Stepwise mutation of a minibinder against a Ruminococcus leucine-rich repeat protein

The target is a leucine-rich repeat domain-containing protein from Ruminococcus sp., or possibly one domain of it.

Target sequence: MDYLIENGVLIKVIDPEPSVIIPDSVRIIGSVAFLGCENITDVVIPKSVISIEKFAFAGCNKIEKITIPDSVKNIDFYAFAGCKNLCEVKILAKEVKINTYAFVDNTRLKHITIQSSISKG

Starting minibinder sequence: GYVEIEIPNEEISKAHKQAAKEVGVDVDDLFKMSESEFREAARKIKERALKLLKERSPTAYENYKKYLEQ

All structures and binding effects described here are computational predictions, not measurements.

Step 1. Engagement of the target by the F38K variant is predicted to wane. In the parent, meaning the best design so far, F38 projects from helix 3 against target residues K54, F55, F77 and Y78. The lysine variant cannot be placed reliably on the target, so its contacts are unknown. A positive charge is probably a poor fit among aromatic rings and beside another lysine. The starting design remains the parent.

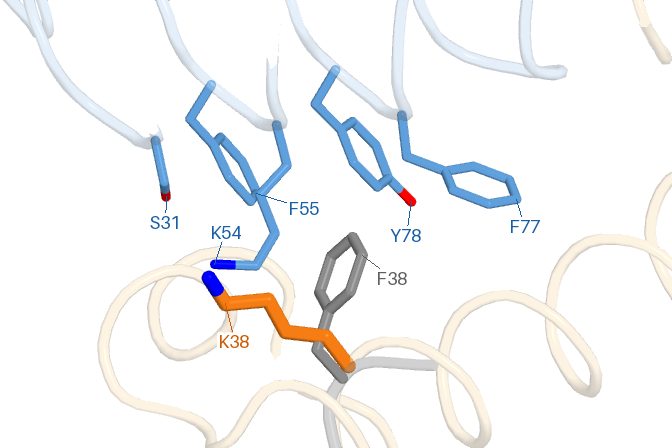
F38K overlaid on the parent's pose, with the old side chain in gray, the new one in orange, and target S31, K54, F55, F77 and Y78 in blue. Here and below, any dashes link polar atoms that lie close in one sampled model; the description keeps to bonds found in a majority of the models.

Step 2. In this binder, I5Y boosts predicted binding. Position 5 lies in the binder's strand, which pairs with a strand of the target. Isoleucine and tyrosine both make a backbone hydrogen bond with target I112 and rest against target I114. Elsewhere, binder S13 gains a hydrogen bond to target D105, while binder I7 and Y67 lose contact with target L109 and F103, respectively. The ring may cover I114 better, but the contacts do not settle the cause. I5Y is carried forward.

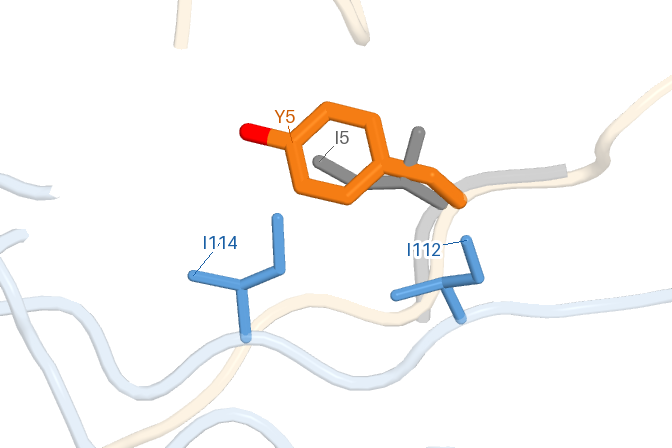
I5Y with target I112 and I114.

Step 3. With Q70I applied, binding to the target is expected to be reduced. The parent's C-terminal glutamine lies against target I114 and hydrogen-bonds to the backbone of target V96. Isoleucine preserves the packing but has no side-chain amide, and the missing hydrogen bond plausibly accounts for the loss. Q70 is retained.

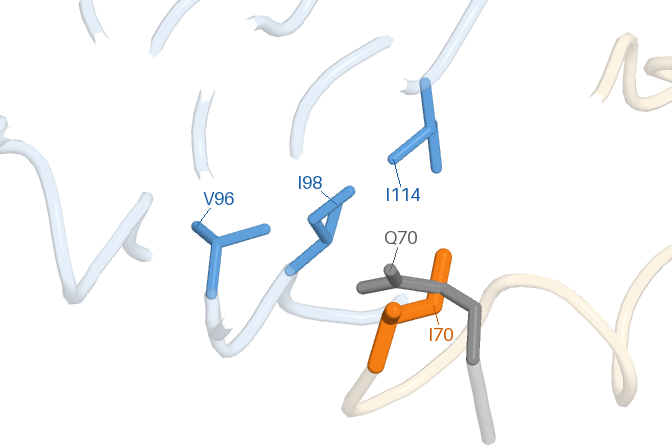
Q70I with target V96, I98 and I114.

Step 4. The combination of Y5I, S13T and A42I is predicted to leave this binder about as able to bind the target as the parent. The reversion at position 5 keeps the same strand contacts. In helix 1, T13 holds the hydrogen bond to the backbone of target D105 but trades the bond to its side chain for packing. In helix 3, I42 reaches target Y78 as well as F77, while binder R39 loses its salt bridge to target D76. Because Y5I undoes an earlier gain, the other mutations may be offsetting it. The parent is unchanged.

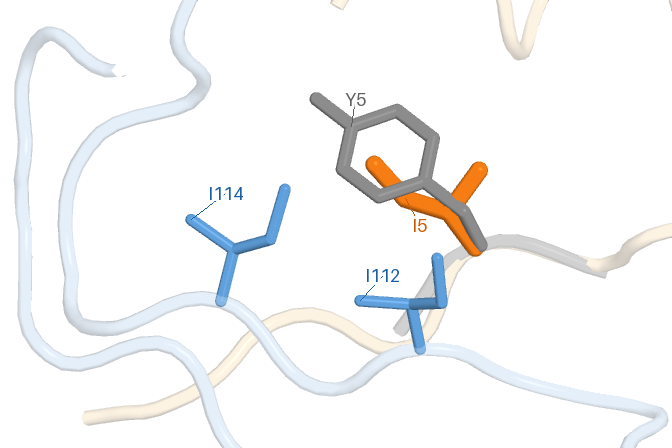
Y5I with target I112 and I114.

Step 5. The prediction for R39W is that binding is down. In helix 3, the arginine's salt bridge with target D76 gives way to tryptophan packing against target F77. The pose also shifts, and the binder's strand slips along its partner: binder V3 pairs with target S116 instead of I114, and binder Y5 picks up a backbone bond to I114. The lost charge pair, the bulky ring and the displaced strand could each contribute. R39 is kept.

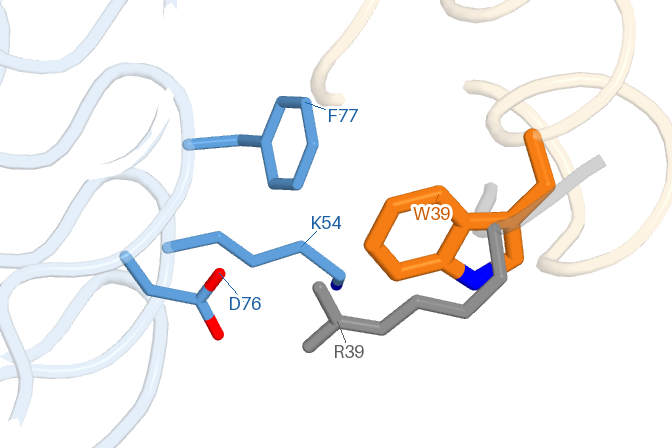
R39W with target K54, D76 and F77.

Step 6. Introduced into the parent, K46Y produces a loss in computed binding. The helix 3 lysine lies against target T100, and tyrosine touches both T100 and the adjacent Y101. The contacts therefore do not explain the loss, although a rigid ring may fit here less easily than a flexible chain. The mutation is dropped.

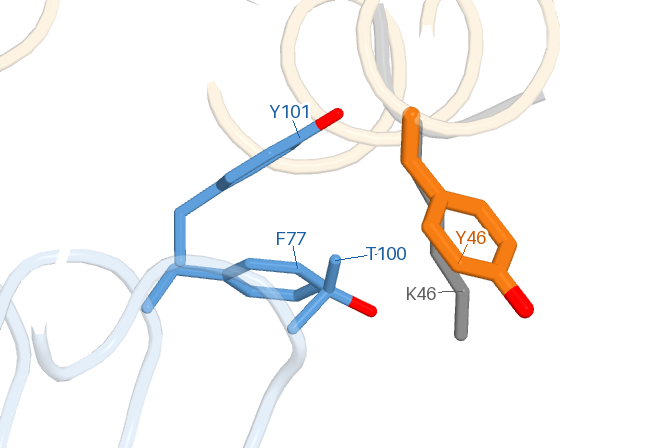
K46Y with target F77, T100 and Y101.

Step 7. Engagement of the target by the variant carrying Y2F, P8D and S13T is predicted to intensify. In the binder's strand, Y2 contacts target T113 and Q115, whereas F2 also reaches K90, L92 and I114. Removing the hydroxyl may let the ring settle onto this partly nonpolar surface. Loop position 8 makes no lasting contact as either proline or aspartate, and T13 again exchanges a hydrogen bond for packing against target D105. Binder N9 gains contacts with target D105 and N106, and binder A49 with target Y101. No single mutation can be credited, and all three are carried forward.

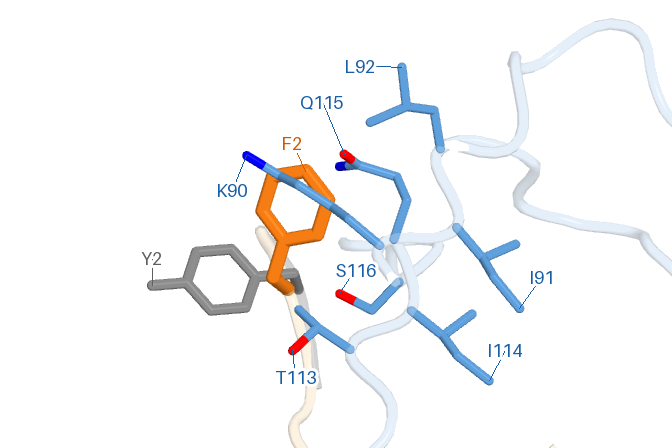
Y2F with target K90, L92, T113, I114, Q115 and their neighbors.

Step 8. In this binder, V3F, I12F and F38Y together sharply reduce predicted binding. F3 keeps the strand's backbone bond to target I114 and adds nothing. In helix 1, F12 loses the contact that isoleucine makes with target Y101. Y38 still meets target K54 and F77 but no longer F55 or Y78. Larger side chains thus seem to disturb packing against the target's aromatic residues, despite a new salt bridge between binder K17 and target D105. The share of each mutation is unresolved, and none is kept.

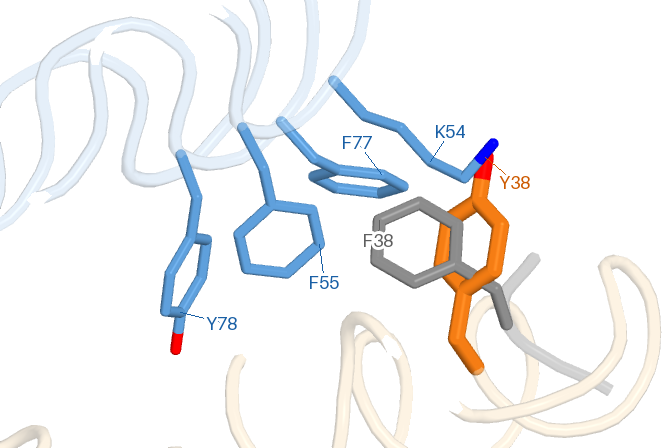
F38Y with target K54, F55, F77 and Y78.

Step 9. With L50A applied, binding to the target is expected to be roughly maintained. This helix 3 position only grazes target Y101 with either side chain, which probably explains the tolerance. Neighboring binder residue A49 loses its packing against Y101 at no evident cost. The parent keeps L50.

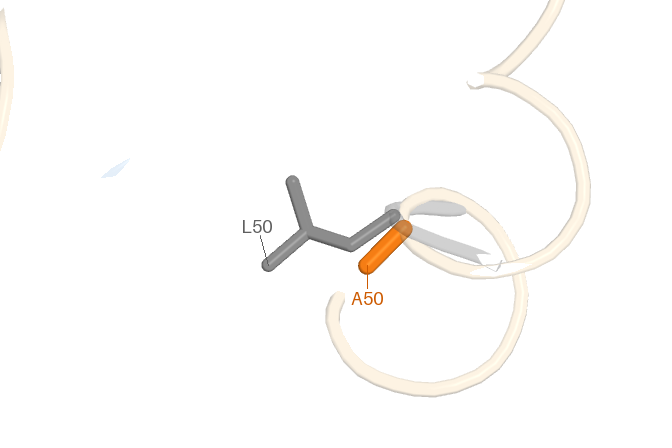
L50A, with no target residue near enough to be drawn.

Step 10. F38A is predicted to leave this binder less able to bind the target. Alanine retains contact with target F77 but gives up K54, F55 and Y78. Binder E35 also comes close to the like charge of target D76, and binder I12, A49 and Y64 lose interactions with target Y101. A methyl group appears too small to fill the site, with effects that spread across the interface. F38 stays.

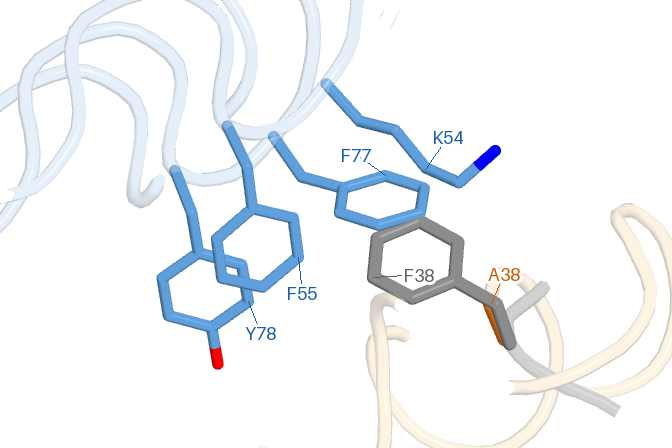
F38A with target K54, F55, F77 and Y78.

Step 11. For A42I, the prediction is that binding is up. Alanine touches only target F77, while isoleucine spans F77 and Y78, probably extending the nonpolar patch begun by binder F38 one helical turn away. Binder K17 gains a salt bridge with target D105, and binder R39 loses its bridge with target D76, suggesting that the latter is dispensable. Tested alone, A42I shows a benefit that may be masked in step 4. It joins the parent.

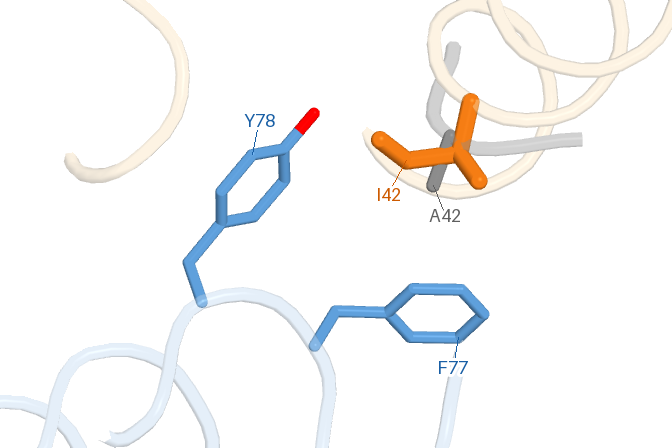
A42I with target F77 and Y78.

Step 12. Introduced into the parent, Y64T produces a loss in modelled binding. From helix 4, tyrosine lies against target T100 and hydrogen-bonds to the backbone of target Y101. Threonine makes no stable contact, presumably because it is too short to cross the gap. Binder N9 also loses bonds to the target backbone at F103 and D105. Y64 is retained.

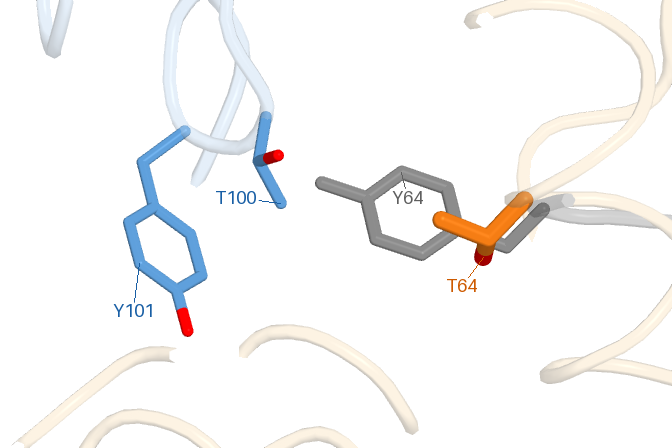
Y64T with target T100 and Y101.

Step 13. Engagement of the target by the F31W variant is predicted to persist essentially unchanged. Both rings extend from helix 2 onto target V32, L35 and F55. This hydrophobic patch seems to have room for the larger indole but offers it no new partner. The parent keeps F31.

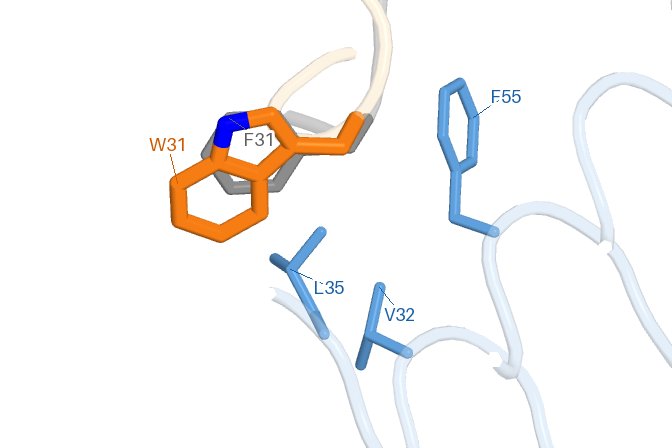
F31W with target V32, L35 and F55.

Step 14. In this binder, L68I reduces predicted binding. The helix 4 leucine only brushes target I98 and T100. Isoleucine packs more fully against both, but binder Q70 loses contact with target I114. A beta-branched residue is less favorable in a helix and may unsettle the binder's C-terminal end, outweighing the local gain. L68 stays.

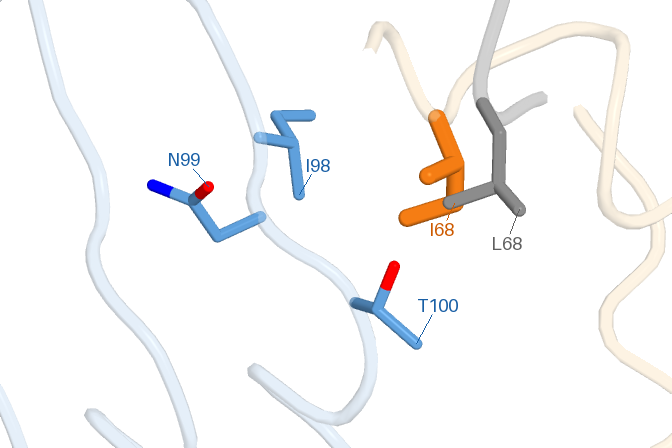
L68I with target I98, N99 and T100.

Step 15. With F38W applied, binding to the target is expected to be reduced. Like tyrosine, tryptophan keeps target K54 and F77 but loses F55 and Y78. The salt bridge from binder E35 to target K54 also disappears. Since charged, smaller and larger replacements all fare worse, the site appears to select for the shape of phenylalanine as well as its nonpolar character. F38 is retained.

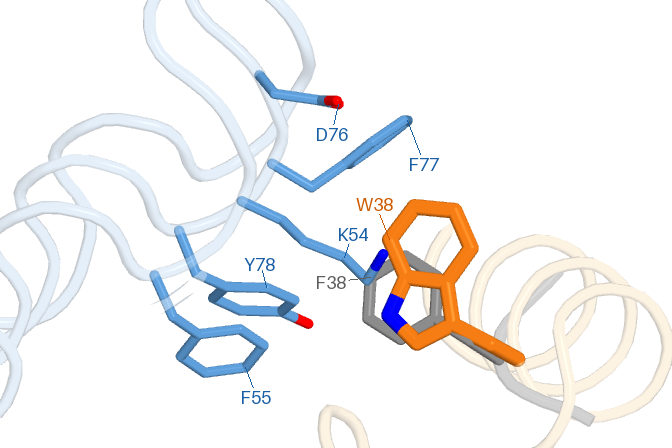
F38W with target K54, F55, D76, F77 and Y78.

Step 16. A49G is predicted to leave this binder better able to bind the target. Either residue at this helix 3 position makes only marginal contact with target Y101. With glycine, however, binder I42 also packs against Y101, while binder N9 loses a bond to the backbone of target F103 and binder K17 loses its bridge to target D105. Removing the methyl group may let helix 3 settle more closely around Y101, although the evidence is indirect and glycine usually destabilizes helices. A49G is carried forward.

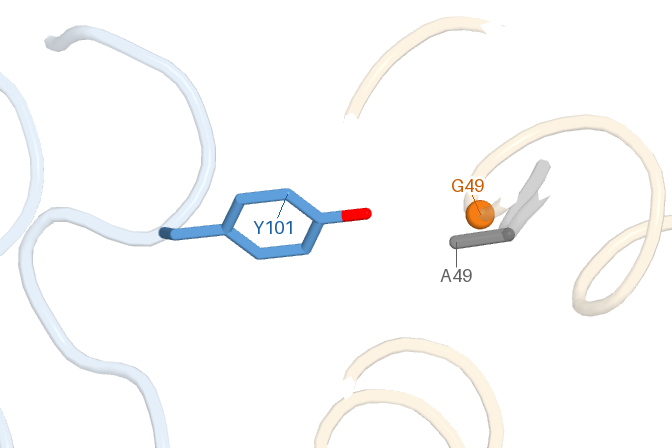
A49G with target Y101.

Step 17. The prediction for Y67G is that binding is down. The helix 4 tyrosine lies across target I98 and I112, whereas glycine only skims I98 and I114. Binder L68 gains packing against target I98, but binder Q70 loses its hold on target V96 and I114. Removing the ring probably uncovers a hydrophobic surface and loosens the end of the helix. Y67 is kept.

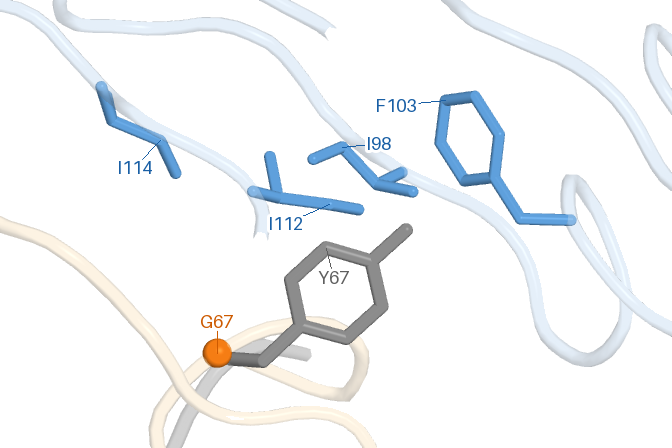
Y67G with target I98, F103, I112 and I114.

The best design is the product of step 16. It carries Y2F, I5Y, P8D, S13T, A42I and A49G, has a confidently modelled interface, and is predicted to bind far better than the starting design.

Final minibinder sequence: GFVEYEIDNEEITKAHKQAAKEVGVDVDDLFKMSESEFREAIRKIKERGLKLLKERSPTAYENYKKYLEQ

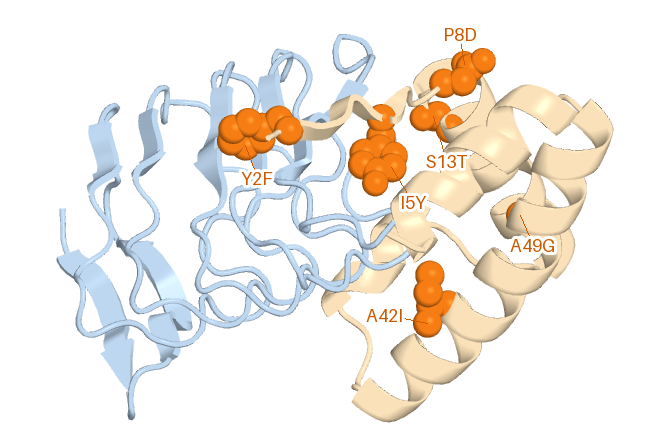
The final complex, with the target in pale blue, the binder in pale orange and the side chains that differ from the start as orange spheres.

The predictions favor a binder that pairs a strand with the target and covers its exposed aromatic residues with closely fitted nonpolar side chains. Binder positions 1, 3, 5 and 7 make backbone hydrogen bonds to target S116, I114, I112 and K110, and tyrosine is preferred to isoleucine at position 5. Phenylalanine at position 2 packs broadly, although its benefit is seen only together with D8 and T13. The polar binder residues N9 and T13 hydrogen-bond to the target loop around D105.

At the target's F55, F77, Y78 and Y101, the predictions favor phenylalanine at binder position 38, isoleucine at 42 and glycine nearby at 49, with further packing from binder I12, H16, L30 and I45. Position 31 accepts phenylalanine or tryptophan, and position 50 tolerates alanine. Toward the binder's C terminus, tyrosines at 64 and 67 and a hydrogen-bonding glutamine at 70 are favored. The changes to avoid are replacing F38, shortening either helix 4 tyrosine, placing large aromatics at 39 or 46, and introducing isoleucine at 68 or 70. As positions 46 and 68 show, added contact does not by itself improve predicted binding.